# Side-chain replacements in a minibinder for a DUF4154 protein

An arginine projects from a helix of the target, a DUF4154 domain-containing protein from Sphingomonadaceae, placing a positive charge beside proline, isoleucine and phenylalanine side chains.

The target sequence is: MLAVGPIALGCAAPLAAELNVPIAVRVVSFVQPSPTGLITVAILYDPGDAASEAEAASIERAVGSGLSVGRSVVRAHRVPVSTMGSLSGYRVAFVTAGLRTEQGSIAIAANRASVLTISSDRACVQTGRCVVGVTASPKVQITVNRAAARAANIRFGSAFLMLVKEI

The starting binder, of 63 residues, is: MSKVIRNMKFELGGKSYEMVFEGEDVDLAWILLSLYENNLDDEKKRKYYEEKMNELIEKYENR

A model of the two together, with the target as the first chain:
Amino acid sequence: MLAVGPIALGCAAPLAAELNVPIAVRVVSFVQPSPTGLITVAILYDPGDAASEAEAASIERAVGSGLSVGRSVVRAHRVPVSTMGSLSGYRVAFVTAGLRTEQGSIAIAANRASVLTISSDRACVQTGRCVVGVTASPKVQITVNRAAARAANIRFGSAFLMLVKEI
Amino acid sequence: MSKVIRNMKFELGGKSYEMVFEGEDVDLAWILLSLYENNLDDEKKRKYYEEKMNELIEKYENR
């Protein structure tokens, strides 16, 4: 048995970037025109993936029975990605960890329904399959893909855009 | 529709504030403070977020 490399222990899979949930649930308030009233949010997840399930639970917990955001109230519903179908009726879809093989179909459904997609997966945002990226580590960062936003018919206010990395 | 207002207590640049923000400015203030606090070791980013937060503070001090 060759000596095991010093880094092989304790890391079974690459660490996914953590979602900054408090920021992520507030992003929708910066969509133009400013939303009012009830905002219904889909939390897309894979119940068979522990990281996806944990992220979904964290988002659901942050929203609670309804979260006041801007001039709106956000309510969120967990939606197993396998049962997603259409995203009509939602304003926002969280694309949780563990959905890389589904991100393409999610983007198509979101674009058709003009749904804002938010994820901590940098590749999702880089490839234009997600509109907004919000990560907690190593530092808090917000990324917006402008082409993806246009494809989903999403516009953001200038004050918010000054705080993000645009790509 | 109803206005969302929030009294917020925070520190910025060694000074303490207690201010009332409205609507999406509540979320903007929250995000700016979070970005500021999470980038204290990056002088360029810290100064940028502090500057943007000061602009928002001034907006409400001049109302």

All structures and binding changes here are computed predictions, and none is measured in the lab. Each variant is made from the best design so far, called the template, and compared with it. Replacements are always in the binder.

## Leucine 35 to arginine

Leu35, in the binder's first helix, rests against target Val140 and Leu163. Under this replacement, the predicted interface becomes far weaker, so leucine stays. The variant cannot be placed reliably on the target, probably because a charged group is costly to bury between nonpolar side chains.

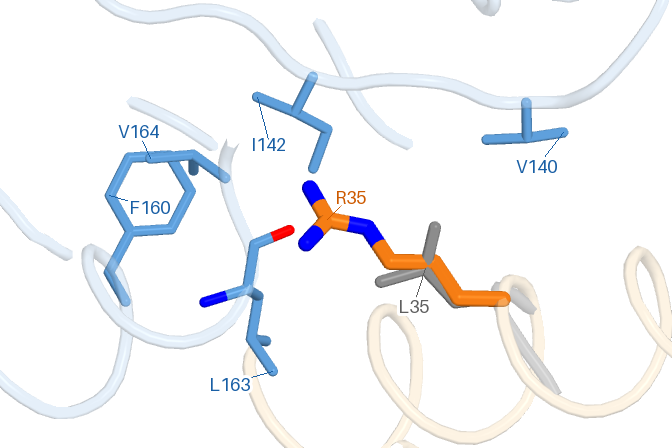
Leucine 35 to arginine, overlaid on the template's pose, with the old side chain gray, the new one orange and target residues, including Val140 and Leu163, blue. Throughout, dashed lines are the polar contacts of just the one model drawn; only those that persist from model to model count as bonds in the text.

## Valine 4 to threonine

Val4, in a binder loop, touches target Gly70. Predicted engagement of the target intensifies greatly, and this variant becomes the template. Thr4 contacts target Ser68 and makes two hydrogen bonds to the Gly70 backbone, one from its own backbone. The loop may settle against this stretch more readily without valine.

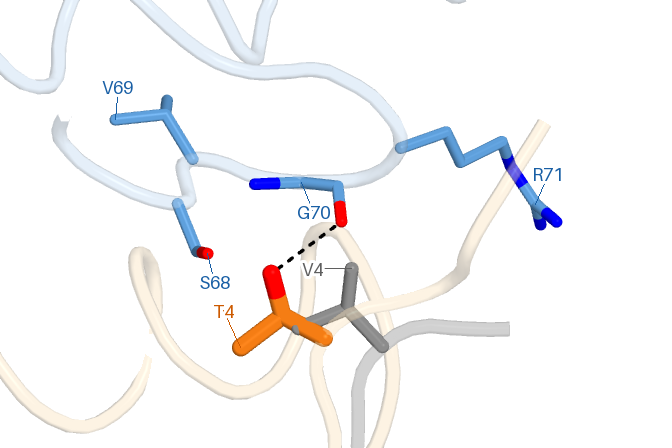
Valine 4 to threonine, beside target Ser68 through Arg71.

## Arginine 6 to lysine

Arg6, in the binder's first strand, only grazes target Ser68. With lysine, the binder is predicted to grip about as well, and the template stands. Lys6 finds no lasting contact, suggesting that little is at stake here.

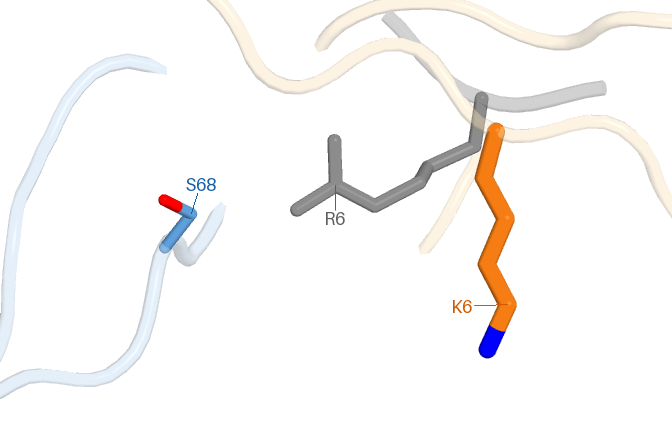
Arginine 6 to lysine, near target Ser68.

## Glycine 23 to aspartate

Gly23, in a binder loop, just brushes target Gly70. If we introduce aspartate, we see steady predicted binding, so glycine remains. Asp23 touches target Arg71 and binder Arg6 gains contacts with target Ser68 and Val69, while binder Thr4 loses both hydrogen bonds. Gains and losses may cancel.

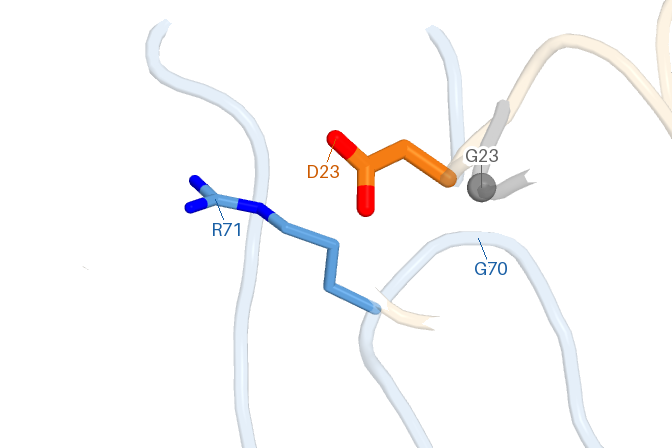
Glycine 23 to aspartate, with target Gly70 and Arg71.

## Asparagine 38 to serine

Asn38, in the binder's first helix, lies against target Val140. Computed affinity rises far above the template's, and serine is carried forward. Ser38 keeps the contact and adds a hydrogen bond to the Val140 backbone. The shorter side chain probably places its donor at a better distance.

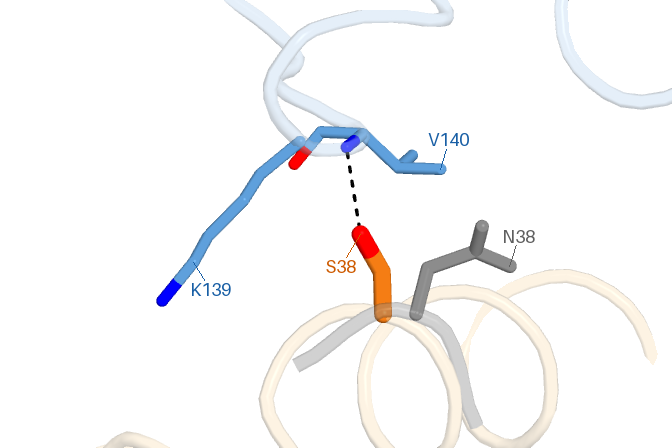
Asparagine 38 to serine, with target Lys139 and Val140.

## Tryptophan 30 to phenylalanine and leucine 32 to isoleucine

In the template's first helix, Trp30 meets target Pro22 and Arg26, and Leu32 meets target Leu163. Under both replacements, the modelled interface becomes stronger, and the pair joins the template.

Binder Phe30 keeps both partners and also reaches target Ile23, while Ile32 retains its contact. Binder Lys52 now leans on target Met162 and Leu163. The smaller ring may fit better, but neither replacement can take the credit alone.

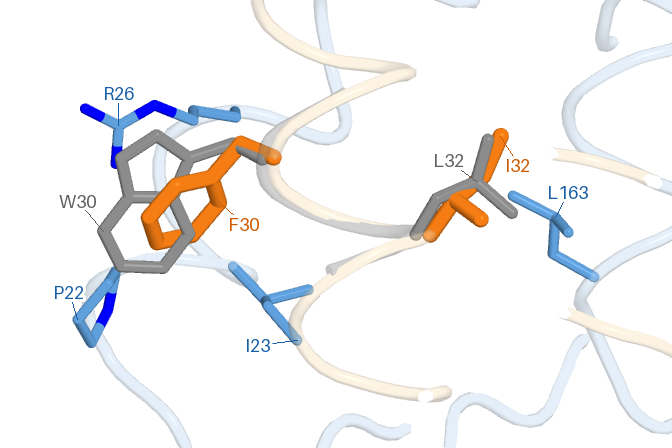
Tryptophan 30 to phenylalanine and leucine 32 to isoleucine, with target Pro22, Ile23, Arg26 and Leu163.

## Glutamate 24 to asparagine

Glu24, early in the binder's first helix, touches target Ser29 and Arg71 and hydrogen-bonds to target Ser34. Predicted engagement persists essentially unchanged, so glutamate stays. Asn24 hydrogen-bonds to both serines, which suggests that the negative charge is dispensable.

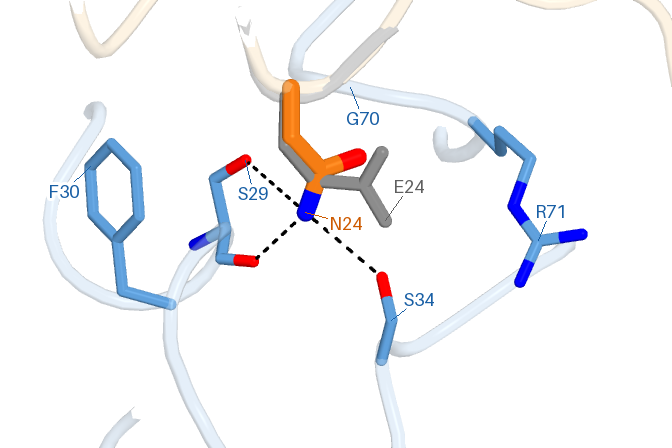
Glutamate 24 to asparagine, near target Ser29, Ser34 and Arg71.

## Tyrosine 48 to asparagine and lysine 52 to arginine

In the binder's second helix, Tyr48 hydrogen-bonds to the backbone of target Met162, and Lys52 lies against target Met162 and Leu163. With both replaced, the expected grip is about the same, and neither change is kept. Asn48 and Arg52 reproduce those contacts, which likely explains the tolerance.

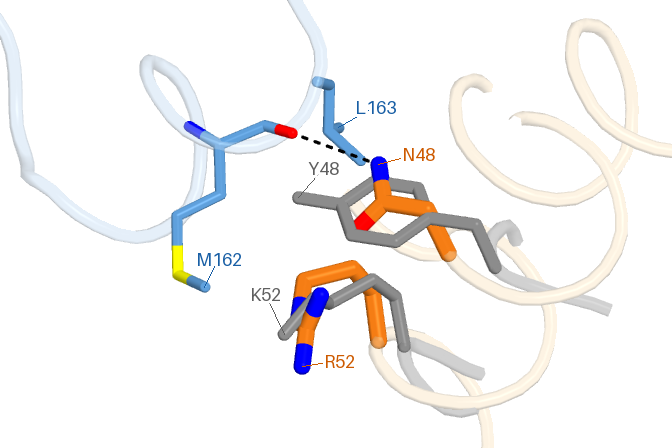
Tyrosine 48 to asparagine and lysine 52 to arginine, with target Met162 and Leu163.

## Isoleucine 32 to valine

Binder Ile32 touches target Leu163. If we introduce valine, predicted binding holds steady, and isoleucine remains. Val32 still reaches that leucine, so the extra carbon appears unnecessary.

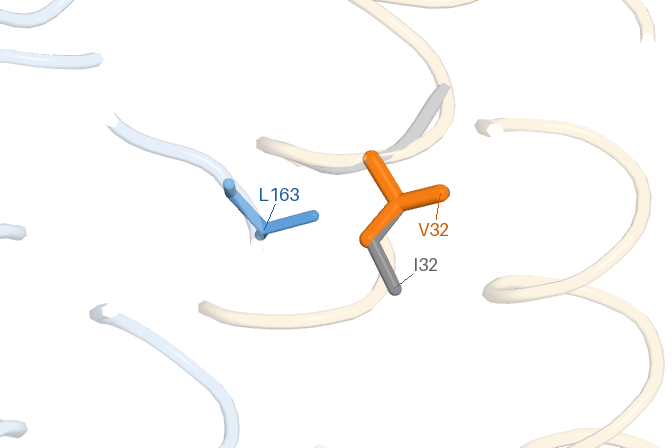
Isoleucine 32 to valine, beside target Leu163.

## Serine 34 to alanine

Binder Ser34, in the first helix, sits against target Ile23. Computed affinity roughly matches that of the template, which is retained. Ala34 makes the same contact, and a hydroxyl presumably offers little to a hydrocarbon neighbour.

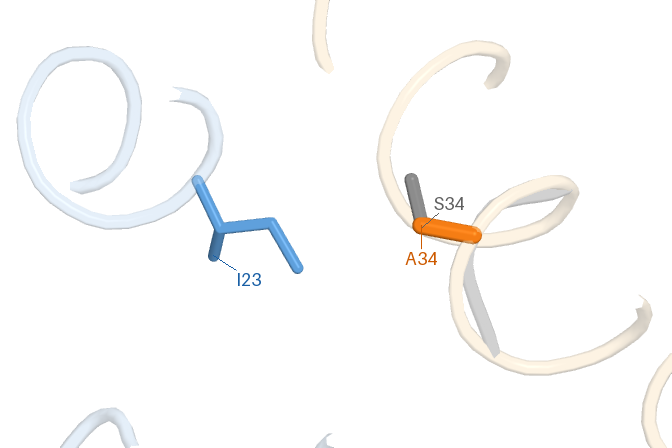
Serine 34 to alanine, beside target Ile23.

## Phenylalanine 30 to threonine and tyrosine 48 to glutamine

Binder Phe30 covers target Pro22, Ile23 and Arg26, while binder Tyr48 bonds to the backbone of target Met162. Under these replacements, the predicted interface becomes weaker, and both are dropped.

Gln48 preserves the hydrogen bond, but Thr30 reaches only Arg26. Lost nonpolar contact is the likelier cause, although the two effects are not separated.

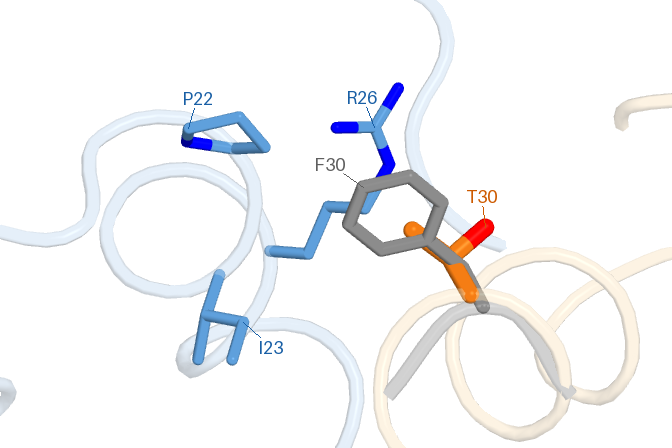
Phenylalanine 30 to threonine, with target Pro22, Ile23 and Arg26.

## Threonine 4 to leucine

Binder Thr4 touches target Ser68 and bonds twice to target Gly70. Modelled engagement stays about level, and threonine is kept. Leu4 retains the Ser68 contact and the bond between backbones, so the hydroxyl seems not to be required.

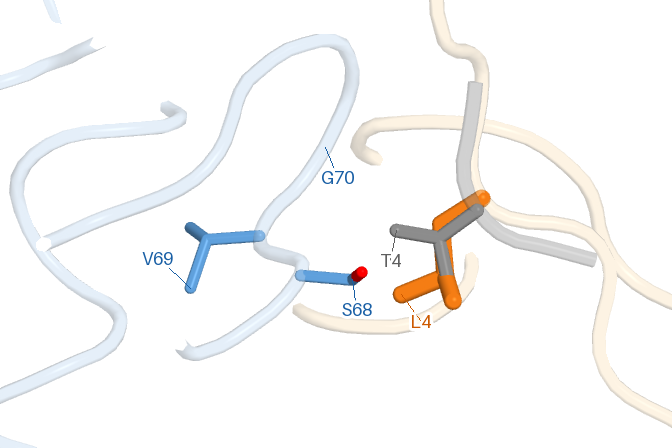
Threonine 4 to leucine, with target Ser68, Val69 and Gly70.

## Threonine 4 to glutamine

The same threonine, beside target Ser68 and Gly70, now gives way to a longer polar residue. With glutamine, the binder is predicted to grip much as before, leaving the template unchanged. Gln4 touches target Ser68 and Val69 and keeps the backbone bond. Threonine, leucine and glutamine all share this bond, which valine lacks, so loop placement may matter more than polarity.

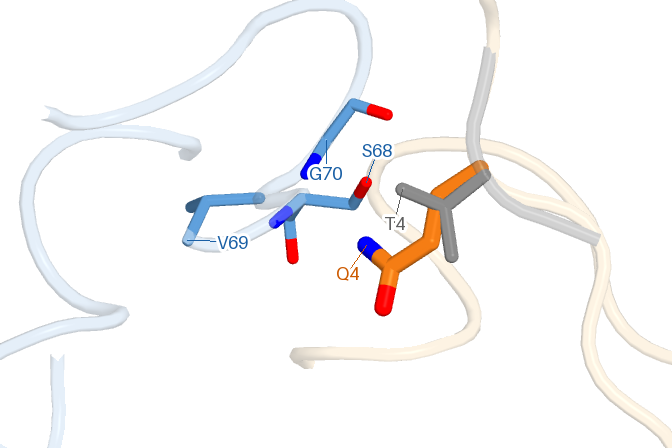
Threonine 4 to glutamine, with target Ser68, Val69 and Gly70.

## Aspartate 27 to tyrosine

Asp27, in the binder's first helix, forms a salt bridge with target Arg26. It also touches the target's Phe30 and Val69 and hydrogen-bonds to its Ser29 and the backbone of its Gly70. If we introduce tyrosine, we see far looser predicted binding, so aspartate stays.

Tyr27 keeps the Gly70 bond but loses the salt bridge and the Ser29 bond, and binder Thr4 loses its backbone pairing. A bulky neutral ring apparently cannot stand in for a compact carboxylate.

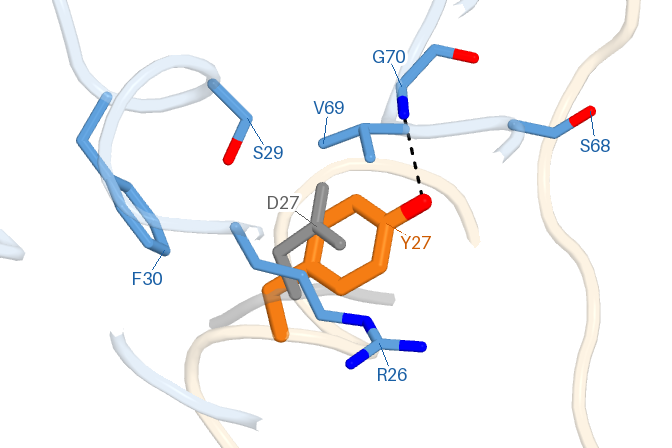
Aspartate 27 to tyrosine, among target Arg26, Ser29, Phe30 and Gly70.

## Glutamate 24 to valine and tyrosine 49 to phenylalanine

Binder Glu24 contacts target Ser29, Ser34 and Arg71, and Tyr49, in the binder's second helix, touches target Leu163. Predicted affinity is close to the template's, and neither replacement is adopted. Val24 turns to target Phe30, while Phe49 stays on Leu163. Nonpolar contact may make up for the lost hydrogen bond.

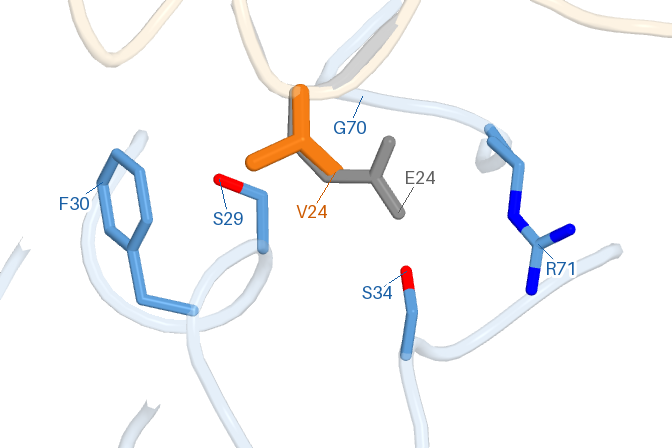
Glutamate 24 to valine, near target Ser29, Phe30, Ser34 and Arg71.

## Glutamate 24 to threonine and aspartate 41 to valine

Binder Glu24 again starts beside target Ser29, Ser34 and Arg71, while Asp41, in a binder loop, forms a salt bridge with target Lys139. Under this pair, the computed interface becomes far weaker, and the template stands.

No dependable pose emerges, so new contacts cannot explain the result. Because position 24 tolerates asparagine and valine, suspicion falls on removing the salt bridge, but no variant tests that alone.

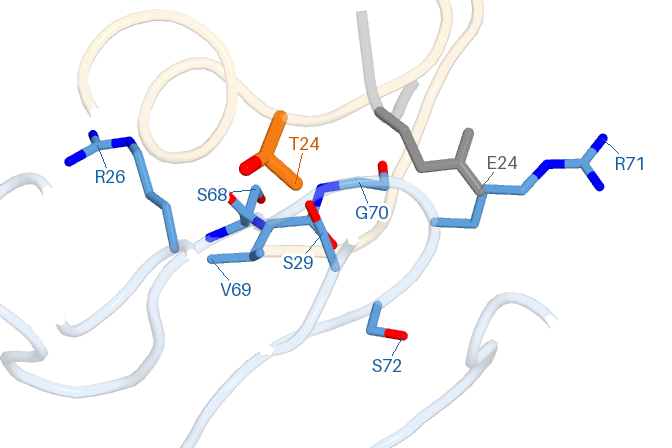
Glutamate 24 to threonine, overlaid on the template's pose near target Ser29, Gly70 and Arg71.

## Aspartate 27 to arginine

Binder Asp27 pairs with target Arg26 and bonds to target Ser29 and Gly70. Predicted engagement by the arginine variant wanes, and aspartate is retained. Arg27 still bonds to Ser29 and touches target Phe30 and Gly70, but the salt bridge and Gly70 bond vanish, as does the backbone pairing of binder Thr4. Both replacements at position 27 suggest a preference for a small acidic residue.

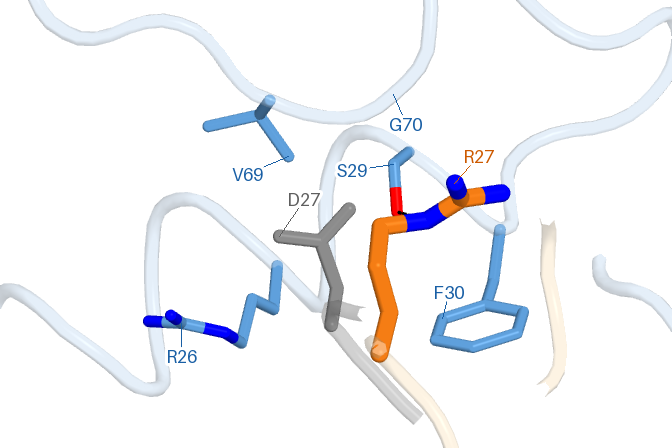
Aspartate 27 to arginine, among target Arg26, Ser29, Phe30 and Gly70.

## The final design and what the target favors

The best design combines valine 4 to threonine, tryptophan 30 to phenylalanine, leucine 32 to isoleucine and asparagine 38 to serine. Its interface is confidently modelled, and its predicted binding is far better than the starting binder's.

Its sequence is: MSKTIRNMKFELGGKSYEMVFEGEDVDLAFIILSLYESNLDDEKKRKYYEEKMNELIEKYENR

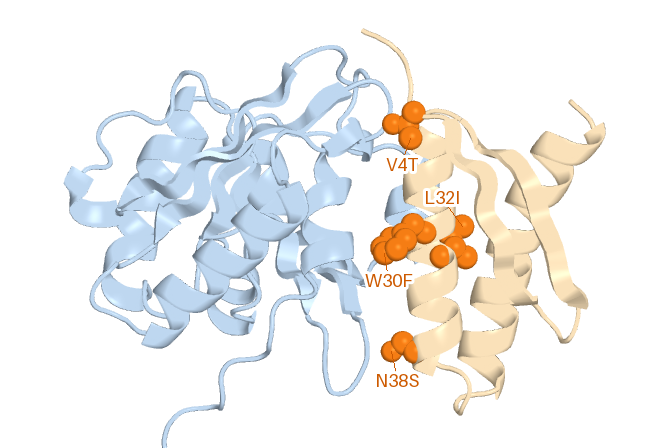
The final complex, with the target pale blue, the binder pale orange and side chains that differ from the start as orange spheres.

The predictions favor an interface carried mainly by the binder's first helix. They prefer a small acid at 27 facing target Arg26, a nonpolar residue at 35 against target Val140 and Leu163, and a short hydrogen-bond donor at 38 for the Val140 backbone. Outside that helix, position 4 does best when its backbone pairs with target Gly70, as threonine, leucine and glutamine allow.

Paired replacements give less certain support for phenylalanine at 30, over target Pro22 and Ile23, and an acid at 41, opposite target Lys139. Binder positions 6, 23, 24, 32, 34, 48, 49 and 52 show some latitude. The predictions argue against arginine at 35, tyrosine or arginine at 27 and valine at 4, and probably against giving up the ring at 30 or the charge at 41.